The target is a TPR repeat-containing protein from Cyanophyceae, the cyanobacteria. Its site combines helices and loops, with hydrophobic side chains bordered by polar groups. The binder is a nanobody, and residues are numbered sequentially along each chain rather than by an antibody scheme.

Target sequence: MKYQTISEMENLIAAFNNCTLPRCKWHHVAHLTVALWYLSQYKEQEAISRLRQGIQQYNAAMGIKTTKDGGYHETMTLFWIQIVHHYLLAAVARNSLLEFANGLIQTYGDKNLPLKYYSRDLLMSWEARSNWIEPDLKPLDI

Starting nanobody: QVQLVESGGGLVQAGGSLRLSCAASGSSYNLFLVGWYRQAPGKQRELVAAIDLDEVTKYADSVKGRFTLSRDNAKNTVYLQMNSLKPEDTAVYYCNVKVADEYWGQGTQVTVSS

Structure prediction before any mutation:
């Protein structure tokens, strides 16, 4: 997937923020796009706070319950925010937010990346879903 | 529209120091990524250092330990402190800022004599 215009990104972000983005469009690429936008606007800790609240509000509006197998996941949320934050400096040669987003999608489009750092059992635990847990397989050296 | 004012270049002897400044105006906020690039005669422009909103920095290997990048968000200004300068650091240094698009300064000459 590739954005053609900054307006496509802005429309998706606005729809997420207003809880009007259809659930079928709230896919991994959309998660990366929203995270990138917030990290371009706020320092990491404020971006985390806003995203945590925004995802929970979006999930409530869409009837998405947090369960052992789905819904809001704190460790996964913070994992991807750290990846995107690191990506911004790594991709500093790109010249626009649109190009940052498309490069991010090309590089990190595989939603299974966390499984290189976490065992499945740990990620599926209530502890990881409720709190940030450090990786058990490989340190996140970024 | 964003405007950049670069300063601090000049001629310095090897081993000396210079401090470059890049001040942005016309933007109320959101310089989410600021970088210094350099281009020596006959060479491609290369990244020297970059800094984000959280003040996390990245440096080219050739300048690590000698150059320090910092920012003052209240003034929308970024500083490149260049110590232990070598003749191979001779180049035009350009400030680049990212807001939603990118903007370049006009460049400032740094010349390091032996």
């Amino acid at each position: 997937m590739k954005y053609q215009t900054i307006s496509e990104m802005e429309n998706l972000i606005a729809a997420f923020n207003n809880c009007t983005l259809p659930r079928c469009k709230w896919h991994h690429v959309a998660h990366l796009t929203v995270a990138l936008w917030y990290l371009s606007q706020y320092k990491e800790q404020e971006a985390i706070s806003r995203l945590r609240q925004g995802i929970q509000q979006y999930n409530a509006a869409m009837g998405i319950k947090t369960t052992k197998d789905g819904g809001y996941h704190e460790t996964m949320t913070l994992f991807w925010i750290q990846i995107v934050h690191h990506y911004l400096l790594a991709a500093v040669a790109r010249n626009s937010l649109l190009e940052f987003a498309n490069g991010l999608i090309q590089t990190y489009g595989d939603k299974n990346l966390p499984l290189k750092y976490y065992s499945r059992d740990l990620l599926m635990s209530w502890e990881a879903r409720s709190n940030w847990i450090e990786p058990d397989l490989k340190p996140l050296d970024i | 529209q964003v405007q950049l004012v670069e300063s601090g270049g000049g001629l310095v002897q090897a081993g000396g120091s210079l401090r470059l400044s890049c001040a942005a105006s016309g933007s109320s906020y959101n310089l989410f990524l600021v970088g210094w690039y350099r281009q020596a005669p006959g060479k491609q422009r290369e990244l020297v250092a970059a800094i984000d909103l959280d003040e996390v920095t990245k440096y080219a290997d050739s300048v690590k330990g000698r150059f320090t990048l910092s920012r003052d968000n209240a003034k929308n200004t970024v500083y490149l402190q260049m110590n232990s300068l070598k003749p191979e650091d001779t180049a035009v240094y350009y400030c680049n800022v990212k807001v939603a698009d990118e903007y370049w300064g006009q460049g400032t000459q740094v010349t390091v004599s032996s």

All structures and effects described here are computed, not measured, and rest on how a structure prediction model rates the interface. Each round edits the best design so far, called the reference, beginning with the starting nanobody.

## Round 1: Glutamate in CDR1

What happens when L33E puts a negative charge in CDR1?

The edit is predicted to be very harmful and is dropped. Binder Leu33 rests against target Val92 and Phe100, whereas the variant has no reliable binding pose. Glutamate probably pays heavily to shed water beside hydrocarbon groups that cannot offset its charge.

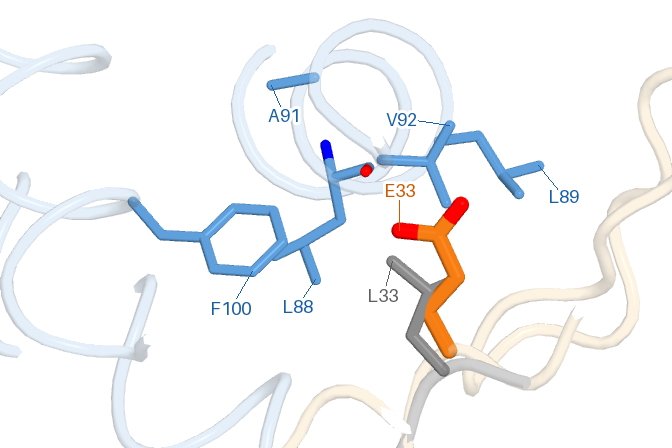
L33E is overlaid on the reference pose, with the old side chain gray, the new one orange and target residues, including Val92 and Phe100, blue. The close-ups each come from a single predicted structure, whose polar contacts are dashed; only those that persist from model to model count as bonds in the text.

## Round 2: Threonine in CDR2

How does D54T, which removes a charge from CDR2, fare?

The modelled interaction gets much weaker, so the reference stands. Binder Asp54 lies against target Lys43 and hydrogen-bonds to His85 and the Glu44 backbone. The variant cannot be placed with confidence, perhaps because threonine's hydroxyl cannot reproduce the bonds of a carboxylate.

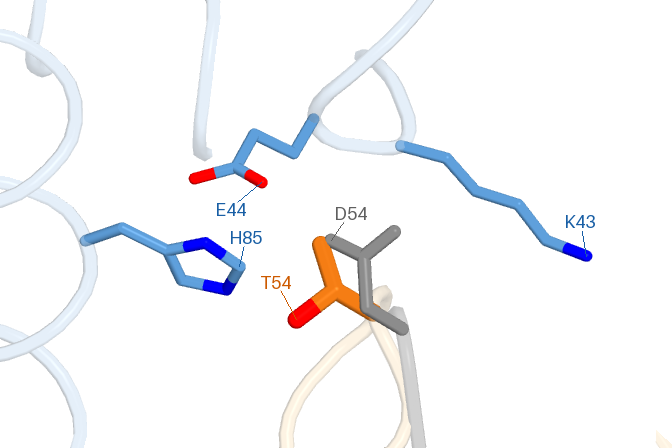
D54T is overlaid on the reference pose beside target Lys43, Glu44 and His85.

## Round 3: Serine and tyrosine in CDR2

What follows from pairing D52S with V56Y?

The calculation strongly disfavors the pair, and neither edit is kept. Binder Asp52 hydrogen-bonds to target His85, and binder Val56 meets target Leu89, but the variant's pose is uncertain. Serine may be too short for that bond, or tyrosine too bulky for the space.

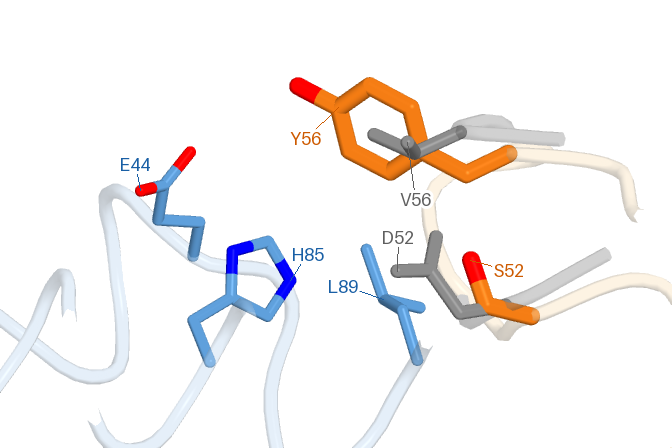
D52S and V56Y appear with target Glu44, His85 and Leu89.

## Round 4: Positions 53 and 98

What is the effect of L53V in CDR2 with K98Y in CDR3?

Together they are expected to reduce affinity sharply and are discarded. Binder Leu53 contacts target Tyr42, while binder Lys98 lies against target Phe100 and hydrogen-bonds to the backbone of Val92 and Arg94. No dependable pose remains. A rigid ring seems a poor substitute for lysine's flexible reach, though the shorter valine may also contribute.

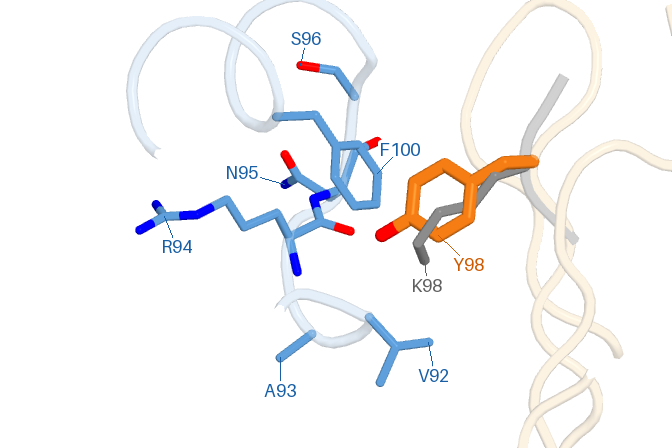
K98Y is overlaid on the reference pose near target Val92, Arg94 and Phe100.

## Round 5: Positions 32 and 50

How does the design respond to F32L in CDR1 and A50D in CDR2?

The combination is predicted to be very harmful, leaving the reference unchanged. Binder Phe32 sits against target Ser40 and Phe100, and binder Ala50 grazes target Leu89 and Val92. The variant has no trustworthy pose, which could reflect the missing ring, a charge beside hydrophobic residues, or both.

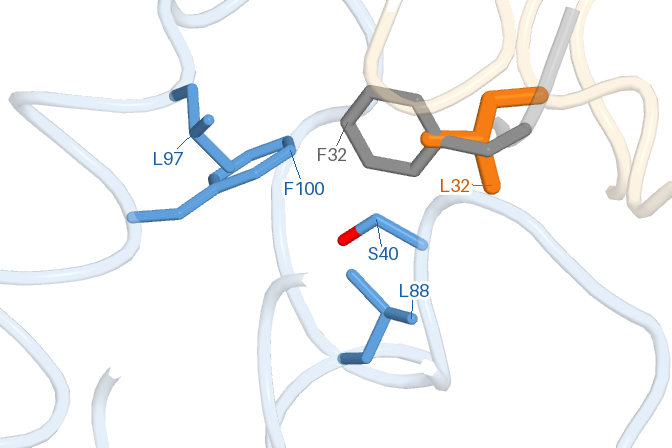
F32L is shown with target Ser40, Leu88, Leu97 and Phe100.

## Round 6: A pair of tyrosines

What do L53Y in CDR2 and E102Y in CDR3 do together?

The modelled interaction gets weaker, and both are dropped. Binder residue 53 trades target Tyr42 for Lys43, while binder residue 102 loses its backbone hydrogen bond with target Asn95 and now only brushes it.

The nanobody shifts, gaining contacts with target Leu88, Ala90 and Ala93, but its Phe32, Leu33 and Asp54 come away from target Phe100, Val92 and Lys43, respectively. One or both rings may fit the original pose poorly.

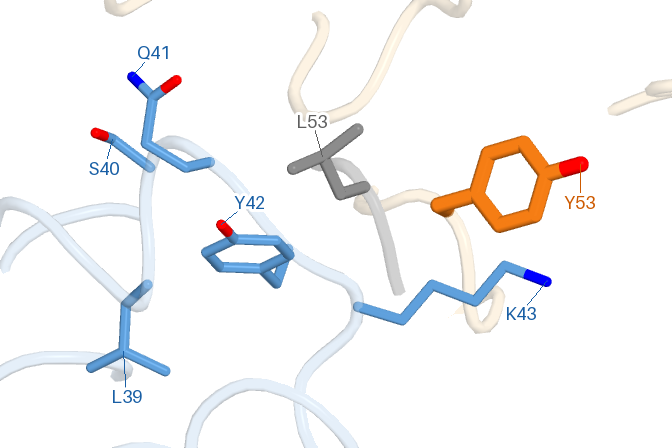
L53Y appears beside the target stretch from Leu39 to Lys43.

## Round 7: Serine in CDR3

What happens when E102S makes a CDR3 side chain small and neutral?

The edit is predicted to be helpful, and the variant becomes the reference. Like the glutamate, binder Ser102 lies against target Asn95 and shares a backbone-to-backbone hydrogen bond with it. These unchanged contacts do not explain the gain, although a small polar group may be easier to accommodate there.

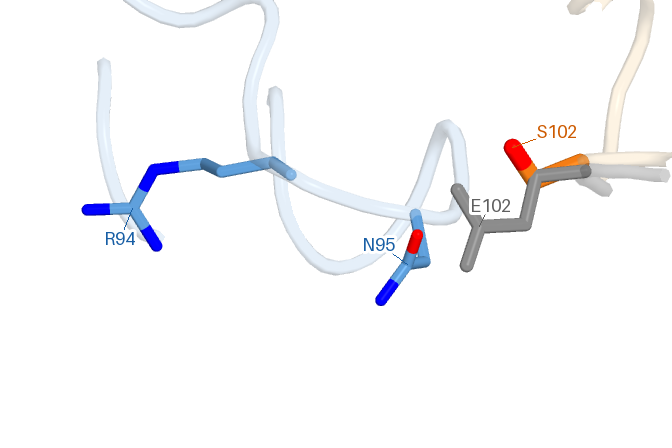
E102S is shown with target Arg94 and Asn95.

## Round 8: A pair of leucines

How do F32L in CDR1 and S102L in CDR3 compare with the new reference?

They are strongly disfavored by the calculation and are set aside. In the reference, binder Phe32 meets target Ser40, Leu88 and Phe100, and binder Ser102 pairs with target Asn95. The variant cannot be positioned reliably. F32L also featured in round 5, which casts suspicion on it without isolating it.

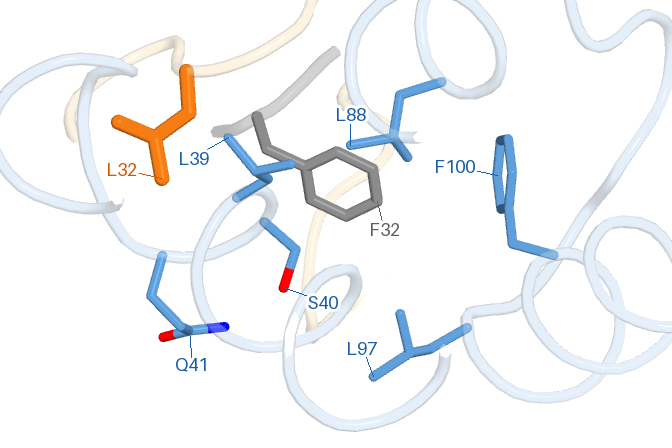
F32L appears among target residues including Ser40, Leu88 and Phe100.

## Round 9: Valine in CDR3

What does S102V do on its own?

It is expected to reduce affinity, so serine stays. Binder Val102 still touches target Asn95 but loses the backbone hydrogen bond. Bonds from binder Lys98 and Ala100 to the target backbone at Arg94 and Leu97 also disappear. Branching close to the main chain may disturb the alignment of CDR3.

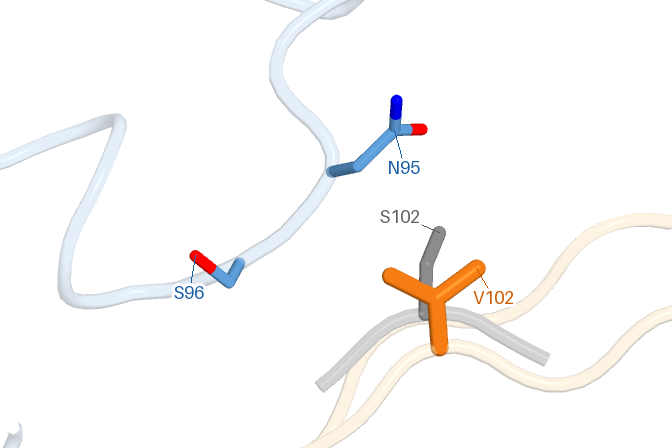
S102V is shown beside target Asn95 and Ser96.

## Round 10: Neighbors in CDR1

What comes of combining Y29R with N30P?

The modelled interaction gets stronger, and both edits join the reference. Binder Tyr29 has no consistent partner, whereas Arg29 forms a salt bridge with target Glu10. Binder Pro30 rests on target Gln41, replacing asparagine's hydrogen bond to that residue's backbone. Charge pairing and a stiffer loop are both plausible causes.

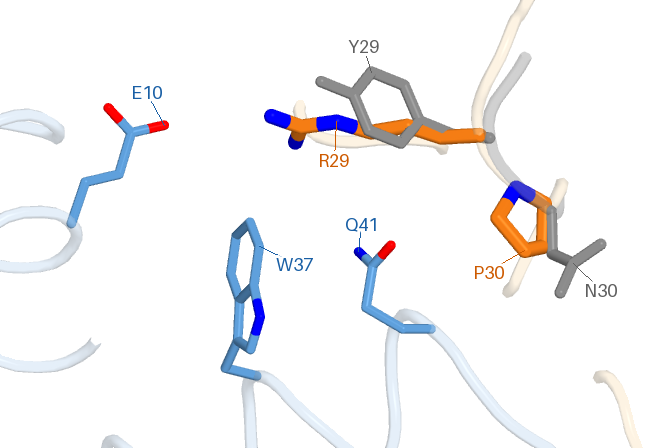
Y29R and N30P appear with target Glu10, Trp37 and Gln41.

## Round 11: Proline in CDR2

How does V56P affect the design?

It is predicted to be very harmful and is not retained. Binder Val56 contacts target Leu89, but the proline variant has no convincing pose. Both residues are nonpolar, so the likelier problem is that proline restricts the backbone and removes its amide hydrogen, distorting CDR2.

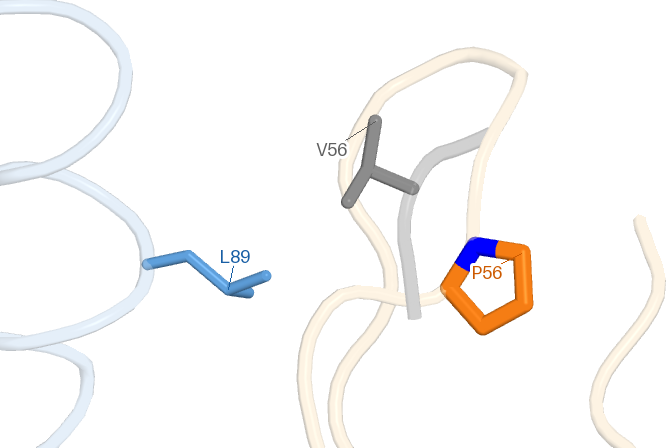
V56P is overlaid on the reference pose next to target Leu89.

## Round 12: Glutamate in CDR2

What happens when T57E adds a charge one position along?

The calculation disfavors it, and threonine remains. Either binder residue only skims target Leu89, so the contacts offer no explanation for the difference.

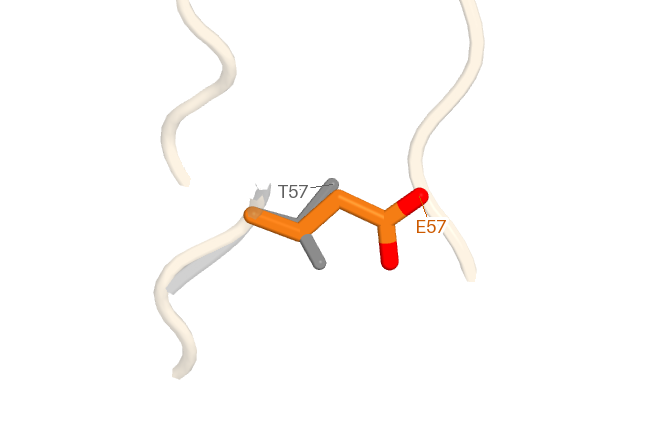
T57E is shown with no target residue near enough to draw.

## Round 13: Leucine and glutamate

What results from D52L in CDR2 with D101E in CDR3?

The pair is expected to enhance affinity and is carried forward. Binder Leu52 exchanges aspartate's hydrogen bond to target His85 for packing against His85, Leu88 and Leu89. Binder residue 101 only grazes target Asn95 and Ser96, before and after.

Nearby, binder Val56 gains contact with target His85, and binder Lys58 bonds to the target's Leu89 backbone, though binder Leu33 leaves Leu89. Binder Asp54 loses its packing and hydrogen bond with target Glu44, and their like charges now sit close. Better hydrophobic coverage plausibly outweighs these costs, but neither edit is tested alone.

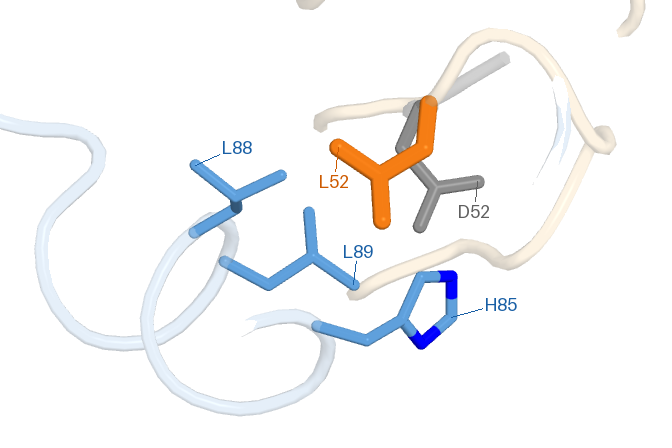
D52L appears with target His85, Leu88 and Leu89.

## Round 14: Asparagine and aspartate

What if the same positions receive L52N and E101D?

The modelled interaction gets weaker, so Leu52 and Glu101 stay. Binder Asn52 makes only glancing contact with target His85 and Leu89, and binder residue 101 remains peripheral. The new Val56 and Lys58 interactions vanish, as does the salt bridge to target Glu10.

Binder Leu33 and Asp54 recover the Leu89 contact and Glu44 backbone bond on the target, and binder Ala50 meets target Val92, apparently without compensating. This fits a preference for hydrophobic bulk at position 52, although position 101 again changes too.

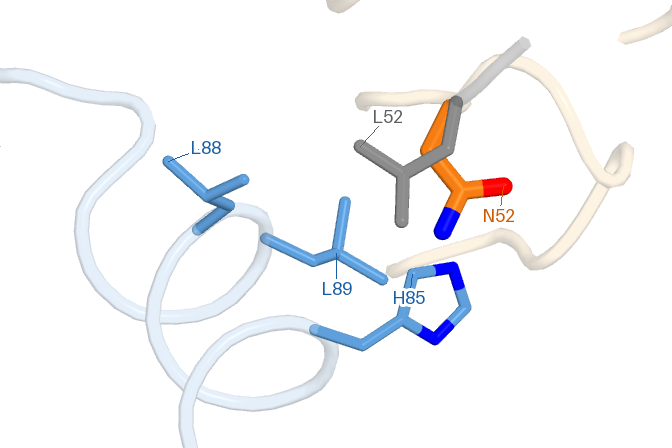
L52N is shown against target His85, Leu88 and Leu89.

## Round 15: Shorter side chains

How do F32A in CDR1 and K58N in CDR2 fare?

A large drop in affinity is expected, and the reference holds. Binder Phe32 contacts target Ser40 and Phe100, while binder Lys58 lies along target Leu89 and bonds to its backbone. The variant's placement is unreliable, possibly because the shorter side chains cannot reach these partners.

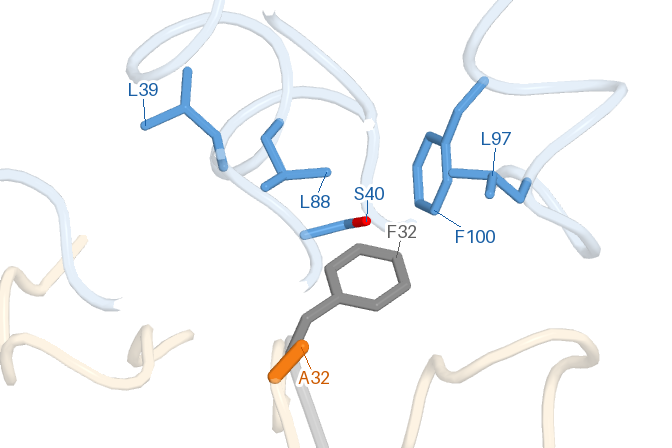
F32A appears with target Leu39, Ser40, Leu88, Leu97 and Phe100.

## Round 16: Replacing valines

What is the result of V34M in CDR1 with V99S in CDR3?

The calculation favors the pair, which enters the reference. Neither valine has a steady target contact, nor does binder Met34, and binder Ser99 only brushes target Leu97.

Elsewhere, binder Phe32 gains contact with target Leu88, and framework Tyr37 bonds to the target's Val92 backbone. Binder Leu33 leaves target Phe100, and binder Ser102 loses a hydrogen bond to target Asn95, though their backbones stay paired. The benefit may be indirect, arising from how the loops settle.

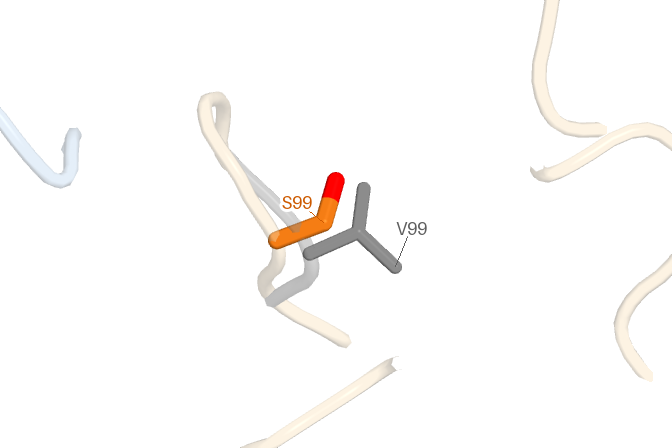
V99S is shown with no target residue close enough to include.

## Round 17: Aliphatic residues in CDR1

What happens with P30L and F32V together?

They are predicted to be very harmful, and neither is kept. Binder Pro30 rests on target Gln41, whereas Leu30 merely grazes target Ser40. Binder Val32 keeps target Ser40 and Leu88 but loses Leu97 and Phe100, and binder Lys58 no longer bonds to target Leu89. Valine seems too small to span this patch, though losing proline may matter too.

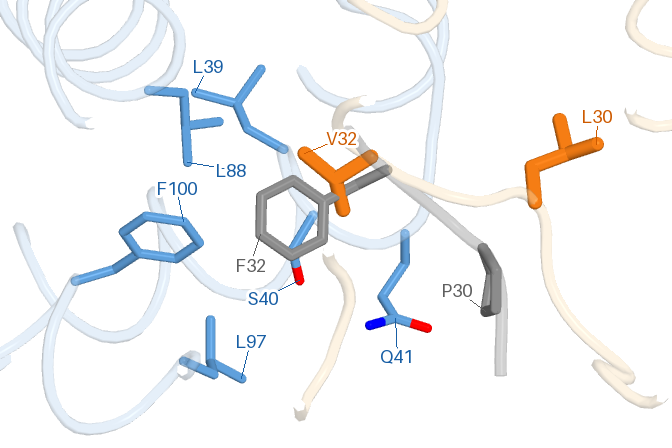
P30L and F32V appear with target residues including Ser40, Gln41, Leu97 and Phe100.

## What the predictions favor

The best design is the reference from round 16, carrying Y29R, N30P, V34M, D52L, V99S, D101E and E102S. Its modelled interaction is much stronger than that of the starting nanobody, and its interface is predicted with confidence.

Final nanobody: QVQLVESGGGLVQAGGSLRLSCAASGSSRPLFLMGWYRQAPGKQRELVAAILLDEVTKYADSVKGRFTLSRDNAKNTVYLQMNSLKPEDTAVYYCNVKSAESYWGQGTQVTVSS

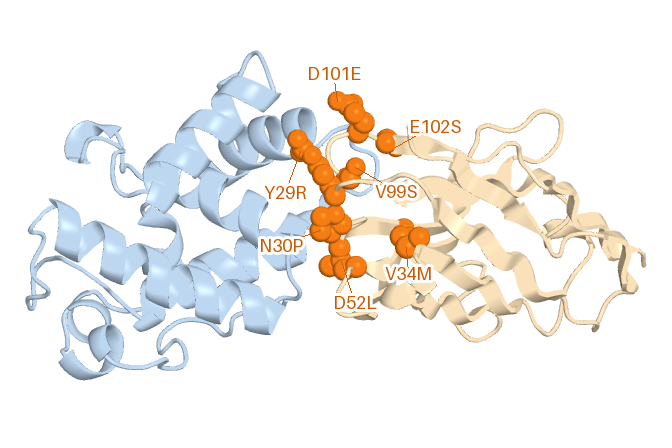
The final complex shows the target in pale blue and the binder in pale orange, with side chains that differ from the start as orange spheres.

The predictions favor a hydrophobic center, with binder Phe32, Leu33, Leu52 and Val56 covering target His85, Leu88, Leu89, Val92, Leu97 and Phe100. A large aromatic side chain appears to suit position 32: every variant with a smaller one fares far worse, although each also carries another edit.

Around that center, they favor polar groups that reach specific partners. Binder Asp54 bonds to target His85, while binder Tyr37, Lys58 and Lys98 bond to the target backbone. Binder Arg29 and Pro30, favored as a pair, engage target Glu10 and Gln41. In CDR3, Ala100 and Ser102 pair backbone to backbone with target Leu97 and Asn95, and small, polar serine is the best residue tried at position 102.

The single edits argue against negative charge at binder positions 33 and 57, threonine at 54, proline at 56 and valine at 102. The paired edits add more tentative warnings against shrinking Phe32, making position 52 polar, or replacing the lysines that reach the target backbone.